Q: The starting design is a 67-residue minibinder: EYDRLLIALIKVFYRQLKRTGVKLTEEELYEEFVAVIKANLGPDHGFTEEEYVEMFEEFLEFIEIQK
Its target is a Flavobterium DUF6705 domain-containing protein: MKKILYSSIASMATLYGCAQSPVIDRFGGSTIGKVENAYYKDVNGLLNQYVGTWIYSNGNTTLKIIFIKKPMTYVSSFKNYYEDYLVGEFQYIENGVEKVNTLPNLSASYSDIMDYNLFSVAMMKKDSYPLCPECGEDERRLLMFFNEPSRRNIWNGISNNFVIRKFIQNGQEKLKVQFVYTGNGLETLNSPDGQFTNINSFNVPYGEYILTKQP

Here is the predicted structure of the unmutated complex.
Amino acid sequence: MKKILYSSIASMATLYGCAQSPVIDRFGGSTIGKVENAYYKDVNGLLNQYVGTWIYSNGNTTLKIIFIKKPMTYVSSFKNYYEDYLVGEFQYIENGVEKVNTLPNLSASYSDIMDYNLFSVAMMKKDSYPLCPECGEDERRLLMFFNEPSRRNIWNGISNNFVIRKFIQNGQEKLKVQFVYTGNGLETLNSPDGQFTNINSFNVPYGEYILTKQP
Amino acid sequence: EYDRLLIALIKVFYRQLKRTGVKLTEEELYEEFVAVIKANLGPDHGFTEEEYVEMFEEFLEFIEIQK
């Protein structure tokens, strides 16, 4: 048995030696993007809690979001590495009128994660902006960057913070979304050609949304 | 926390520059870069001017790698 175990260990070491890229906890406090060929993995499955279909409703106004996990996504930056992401797309209906619908984009396999209109960035503490007084001291919220197709070609279309708190209410899974205006670049930079503009609104209004997980 | 946000902001900022084709002087580009970081950190961000310069130099290095 010990000889067989050592032989198996040596074989596994040979396999691991060929793939010497470390697996690093994506949310474990290590600086991301410093280690060539690392896999910044969601080792504790923290992103899994957000996966699914979520709906906010108020009268004839709805916000539907679908989140999926994109594991081991290649990232080309200062170093080349792999990272787990949550991505999402959405549909917004205001007073019975569809203002924007990006849900079909979930069927795409984008090589650049930022081509999704929602992608995960970091976990946030209760005292990070926007504040969460109701959060526990060790509770974390997911920061995502939000965009819309109508803003992607506008200079001041830098993504805006989309902060998500997962909680349970009356046995139902809920998300509290704080969609926060974070500002854009210099909004007064208008060229003679009109290439820079002060378009500061999305079709989805800034504010707070409570969404309920759908079956 | 700020490292992940900074890396994401750098990539988004560069992609927007490339997508729009906007032509900025280096001074204008620095001002835009700093404004985007300040906007995303919230009201009391705390970076010094020297830290912004260092972050901007990392951004310029990132641009060079992407060429």
């Amino acid at each position: 048995m010990k000889k067989i175990l050592y032989s198996s260990i040596a074989s596994m070491a040979t396999l691991y030696g060929c793939a010497q890229s470390p697996v690093i906890d994506r949310f474990g406090g290590s600086t991301i993007g410093k280690v060539e060929n690392a896999y910044y993995k969601d080792v504790n499955g923290l992103l899994n809690q957000y996966v699914g279909t979520w709906i906010y409703s108020n009268g004839n106004t709805t916000l539907k979001i679908i989140f999926i996990k994109k594991p081991m996504t290649y990232v080309s930056s200062f170093k080349n590495y792999y990272e787990d992401y949550l991505v999402g797309e959405f549909q917004y209906i205001e007073n019975g009128v569809e203002k924007v619908n990006t849900l079909p984009n979930l069927s795409a396999s984008y090589s650049d994660i930022m081509d999704y209109n929602l992608f995960s960035v970091a976990m946030m503490k209760k005292d990070s902006y926007p504040l969460c007084p109701e959060c526990g001291e060790d509770e974390r919220r997911l920061l995502m960057f939000f965009n819309e197709p109508s803003r992607r070609n506008i200079w001041n279309g830098i993504s805006n913070n989309f902060v998500i708190r997962k909680f349970i209410q009356n046995g139902q899974e809920k998300l509290k979304v704080q969609f926060v205006y974070t500002g854009n670049g210099l909004e007064t930079l208008n060229s003679p050609d009109g290439q820079f503009t002060n378009i500061n609104s999305f079709n989805v209004p800034y504010g707070e949304y409570i969404l309920t997980k759908q079956p | 926390e700020y490292d992940r946000l900074l890396i994401a902001l750098i990539k988004v900022f560069y992609r927007q520059l490339k997508r729009t084709g906007v032509k900025l002087t280096e001074e204008e580009l620095y001002e835009e870069f700093v404004a985007v970081i300040k906007a995303n950190l919230g009201p009391d961000h705390g970076f010094t001017e020297e830290e912004y310069v260092e972050m901007f130099e990392e951004f310029l290095e990132f641009i060079e790698i992407q060429k």
How does the binder sit?

A: All structures and binding effects here are computed, not measured. Helix 1 supplies most of the interface: L5, A8 and L9 rest on target F145, R4 hydrogen-bonds to the backbone of target R26, and R15 forms salt bridges with target D112 and D115. Helix 2 meets target W155, I158 and L186, while helix 3 covers target F78.

Q: What does the first step, E32I+F62A, do to the binder?

A: It is predicted to bind worse. Binder E32 lay against target W155, L186 and L189, and binder F62 against target S77 and F78. Losing the aromatic ring may hurt, but the variant has no reliable pose to show this.

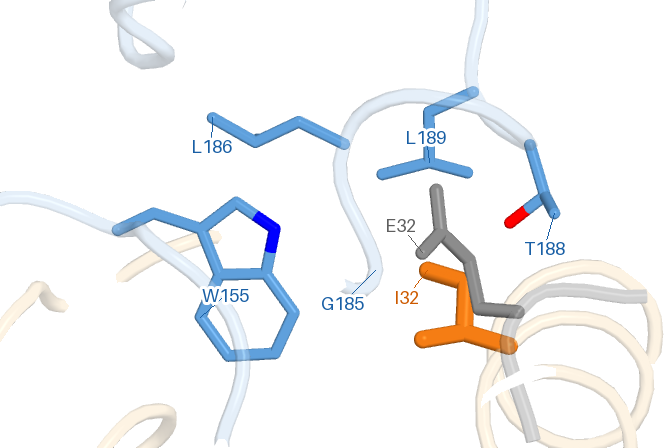
Binder E32I is shown near target W155, L186 and L189, with the old side chain gray, the new one orange and target residues blue. Here and below, any dashes link polar atoms that lie close in one sampled model; the text counts only contacts that most of the models share.

Q: And E1R+L9E+E32H+F62M?

A: This is a far poorer predicted binder, with no dependable placement. L9E puts a charge where leucine touched target F145, a plausible cost, although none of the four mutations is isolated.

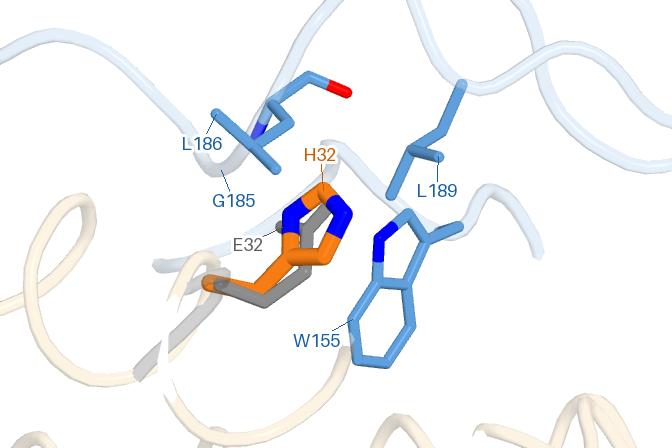
Binder E32H is laid onto the earlier pose beside target W155, L186 and L189.

Q: What about K11S+R15L+E32W+E61D?

A: Predicted binding is about the same, so the start remains the parent sequence, the one each step builds on. The pose shifts: S11 and L15 reach target F78, D61 leaves it, and W32 hydrogen-bonds to the backbone of target N184. New contacts may offset the loss of R15's salt bridges and R4's hydrogen bond.

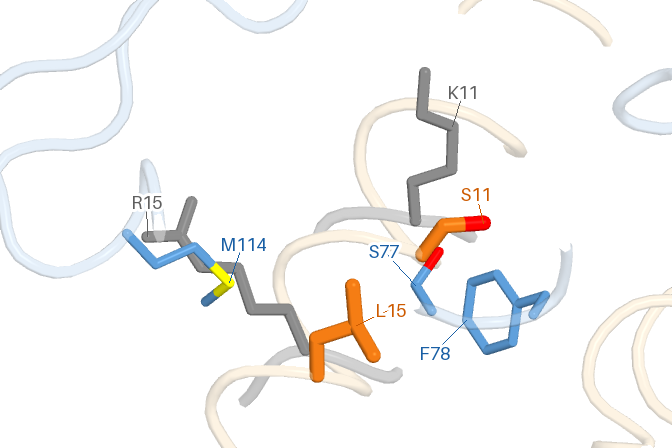
Binder R15L and K11S appear by target S77, F78 and M114, with the old binder laid onto the new pose.

Q: How does Q16E+E32Q fare?

A: It is predicted to bind better and becomes the parent sequence. In helix 2, the now neutral Q32 hydrogen-bonds to target T188. In helix 1, E16 loses glutamine's bond to the backbone of target R152, while I10 gains contact with target F78. Either mutation could be responsible.

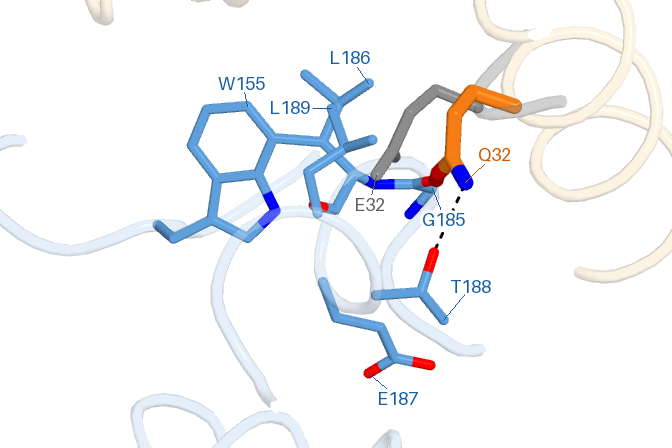
Binder E32Q is shown with target W155, T188 and L189.

Q: What happens with R4L?

A: Predicted binding is far worse, and the pose becomes uncertain. R4 bonded to the backbone of target R26 and lay against target I32. Leucine's side chain cannot donate a hydrogen bond, so arginine's polar reach probably outweighs any repulsion from target R26.

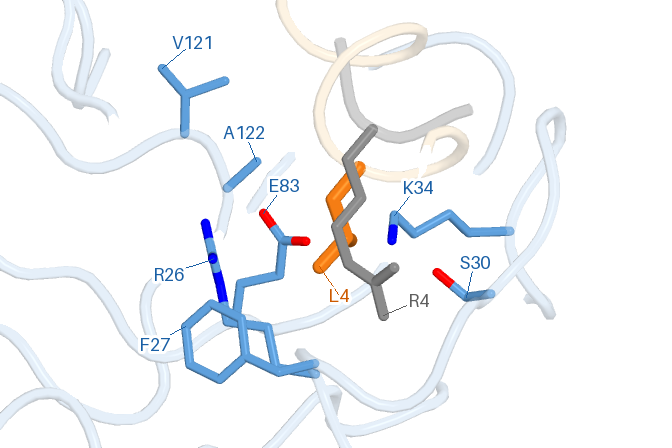
Binder R4L is shown among target R26, F27 and E83.

Q: And E16M+L24G?

A: The pair is predicted to bind far worse, with no trustworthy pose. E16 only grazed target W155, and loop residue L24 only grazed target L189, so the contacts don't explain it. Glycine might loosen the binder's loop.

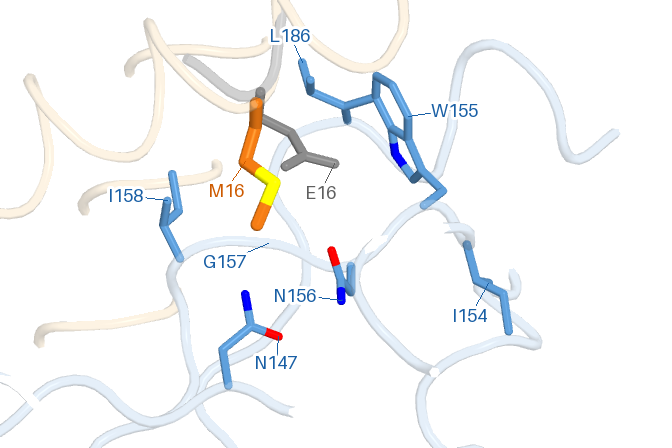
Binder E16M is laid onto the earlier pose near target W155 and I158.

Q: What does L17F+R19E do?

A: It makes a far poorer predicted binder that cannot be placed confidently. L17 had no consistent target contact, while R19 bonded to the backbone of target R152. Glutamate cannot replace that donor, though the bulkier F17 may also contribute.

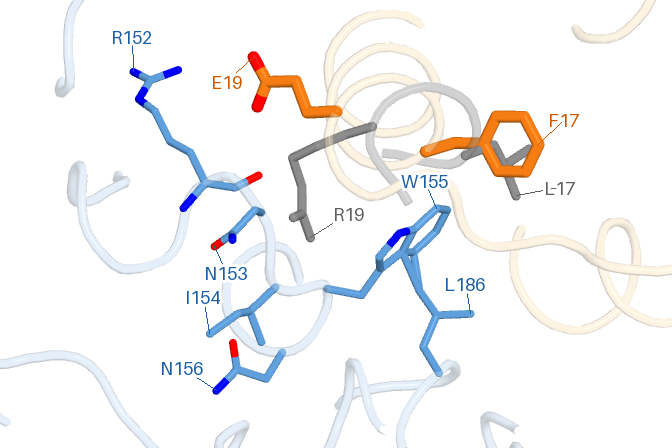
Binder R19E and L17F appear with target R152, N153 and W155.

Q: And R19W?

A: It is predicted to bind worse. Tryptophan still touches target R152 but loses the backbone bond. Binder V12 also parts from target I158, and binder R15 from target D112, suggesting that R19 helps seat helix 1.

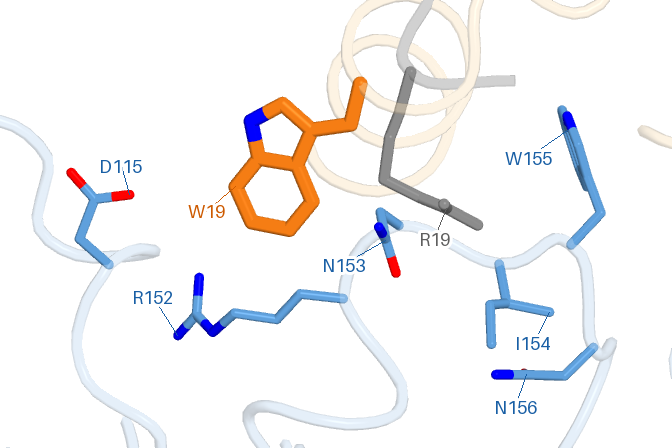
Binder R19W is shown near target D115, R152 and N153.

Q: How about I7L?

A: This is a better predicted binder and the new parent sequence. The helix 1 side chain moves from target I32 to target F78, which binder I10 releases. Both isomers are hydrophobic, so leucine's shape probably suits the ring better.

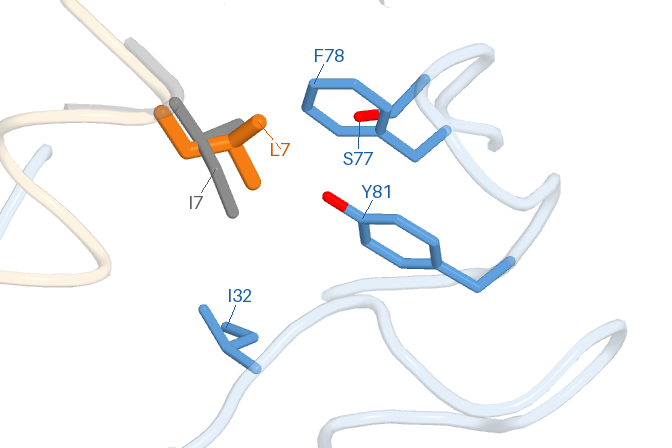
Binder I7L is shown with target I32, F78 and Y81.

Q: What comes of K11M+A39G?

A: Predicted binding worsens. The pose shifts as M11 trades target M114 for target S77 and F78, and binder E61 and I65 lose that ring. Position 39 makes little contact either way. Methionine may be competing with helix 3 for the same surface.

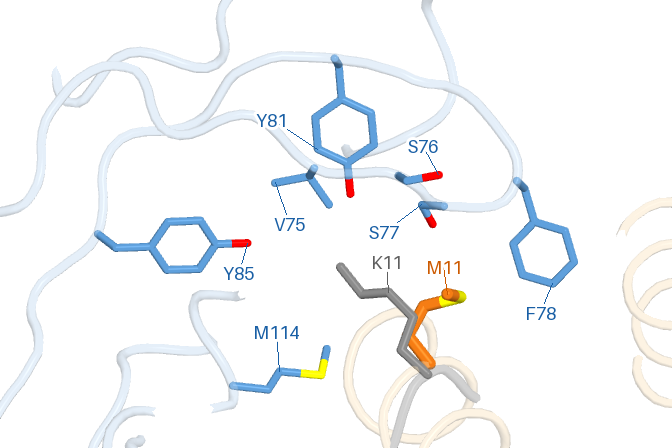
Binder K11M is shown among target S77, F78 and M114.

Q: And F13W+E28D?

A: That variant is predicted to bind far worse and has no settled pose. F13 lacked a steady contact, and E28 only brushed target L189, so the contacts leave the drop unexplained.

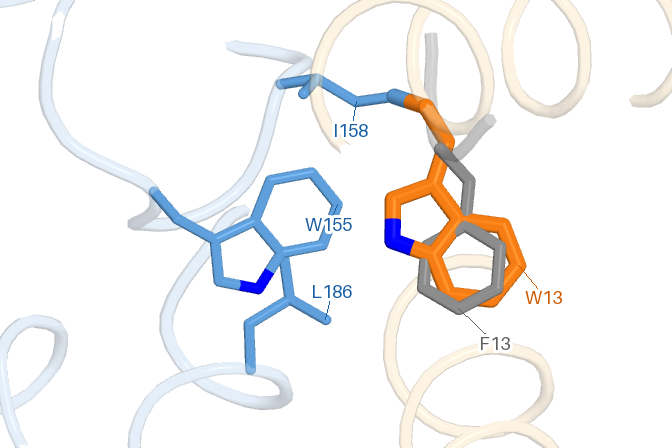
Binder F13W appears near target W155, I158 and L186.

Q: What about E16L+Q32L?

A: It is a far poorer predicted binder, with an uncertain pose. E16 rested on target W155, and Q32 skimmed target L186 and E187. These positions may need polar groups despite their hydrophobic neighbours, but the effects cannot be separated.

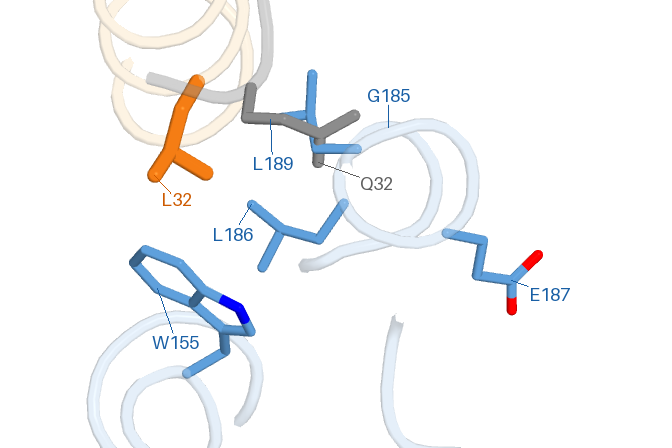
Binder Q32L is shown beside target W155, L186 and E187.

Q: How does V22I+A39G+E58L+F62Y fare?

A: It is predicted to bind better, and all four mutations enter the parent sequence. L58 settles against target F78, which glutamate hardly reached, a sensible match of leucine to an aromatic ring. Y62 keeps target S77 and F78, I22 keeps target W155, and G39 stays peripheral. Binder Q32 gains a bond to the backbone of target L186. No single mutation can take the credit.

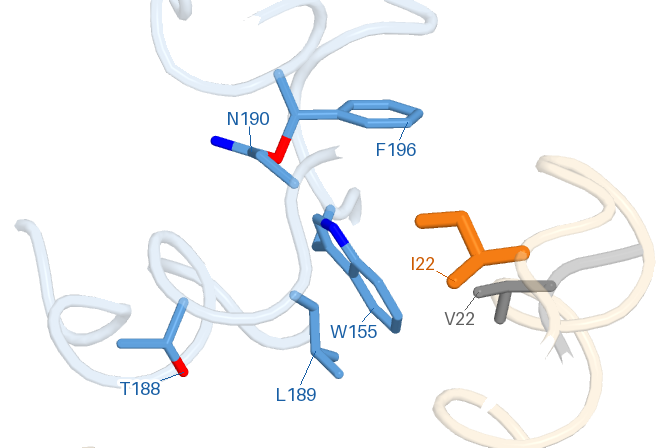
Binder V22I is shown with target W155, L189 and F196.

Q: And E1Q?

A: Predicted binding is essentially unchanged, so the parent sequence keeps E1. Glutamate only grazed target A122 and M123, whereas glutamine hydrogen-bonds to target S128. Such a bond at the chain's tip may be worth little.

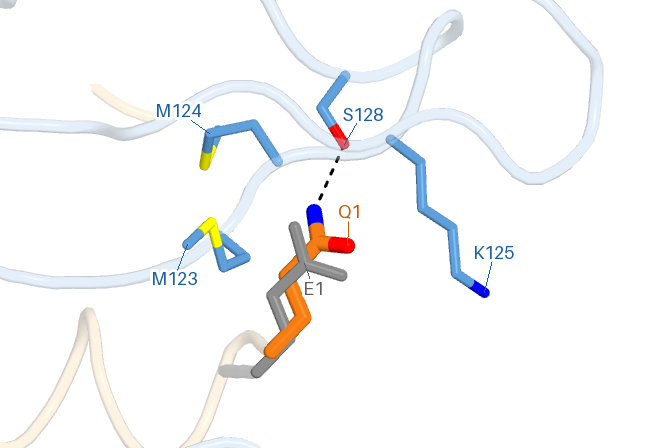
Binder E1Q appears near target M123 and S128.

Q: What does E1V+L17A+I22V+L24M do?

A: It gives a poorer predicted binder. In a shifted pose, V1 meets target M124, A17 stays on target W155, and loop residues V22 and M24 reach target P192. Binder Q32 loses its bond to target L186, and the new contacts apparently fail to compensate.

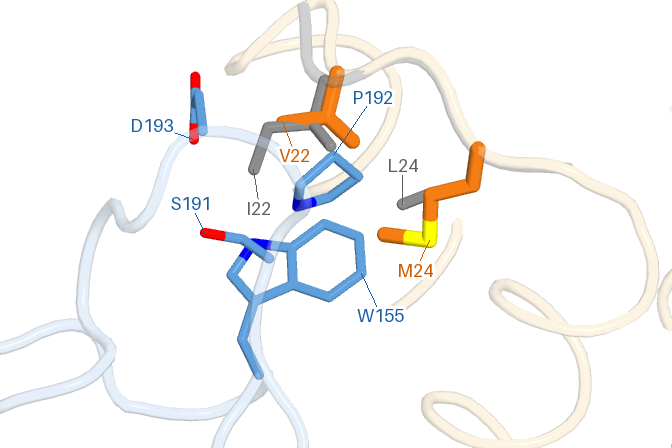
Binder I22V and L24M appear by target W155 and P192, with the old binder laid onto the new pose.

Q: What about K11R+R15H?

A: It is predicted to bind worse. Both positions keep target M114, and R11 adds contact with target V75 and a hydrogen bond to target Y85. However, the shorter, mostly neutral histidine loses the salt bridges to target D112 and D115, which is the likely cost.

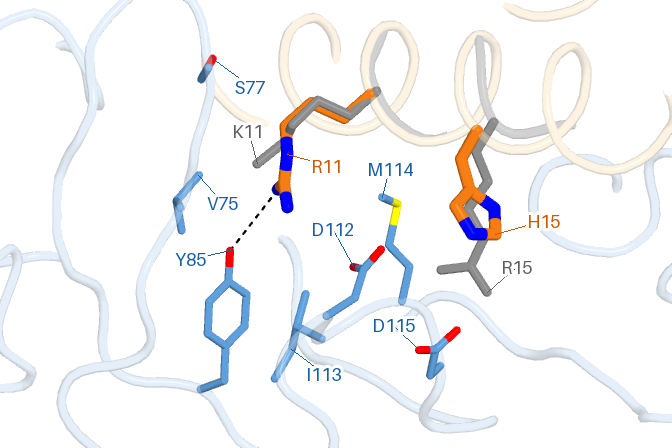
Binder K11R and R15H are shown with target Y85, D112, M114 and D115.

Q: And L5H+V36I?

A: This is predicted to bind better, and both mutations are kept. H5 retains target F145 and adds target V121 and L143, while I36 stays on target I158. Binder E1 gains a salt bridge to target R26 as binder R4 loses its bond there. Broader packing may help, though neither mutation is tested alone.

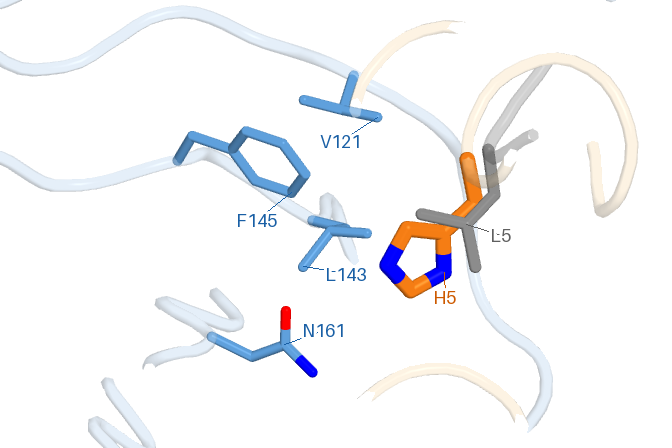
Binder L5H is shown among target V121, L143 and F145.

Q: Which design is best overall?

A: The one carrying L5H+I7L+Q16E+V22I+E32Q+V36I+A39G+E58L+F62Y is predicted to bind far better than the start, with a confidently modelled interface: EYDRHLLALIKVFYRELKRTGIKLTEEELYEQFVAIIKGNLGPDHGFTEEEYVEMFELFLEYIEIQK

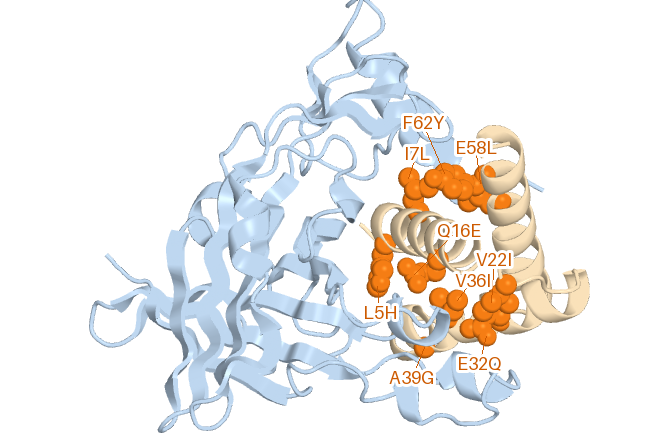
The final complex shows the target in pale blue and the binder in pale orange, with side chains that differ from the start as orange spheres.

Q: What does this target want from a binder?

A: The predictions favor covering its hydrophobic patches. Binder H5, A8, L9 and V12 gather on target F145, and binder L7, L58, E61, Y62 and I65 surround target F78. Isoleucines at binder positions 22 and 36 meet target W155 and I158. Only L7 has a benefit shown in isolation.

Around those patches, they favor long polar side chains: R4, which ends up paired with target E83, R15 for target D112 and D115, K11 along target M114, and Q32 beside target L186. They also favor keeping R19, though it lacks a steady contact in the final model.

They disfavor leucine at binder position 4 and tryptophan at 19. With less certainty, because the mutations came in groups, they argue against a charge at 9, histidine at 15, hydrophobic replacements at 16, glycine at 24 and alanine at 62.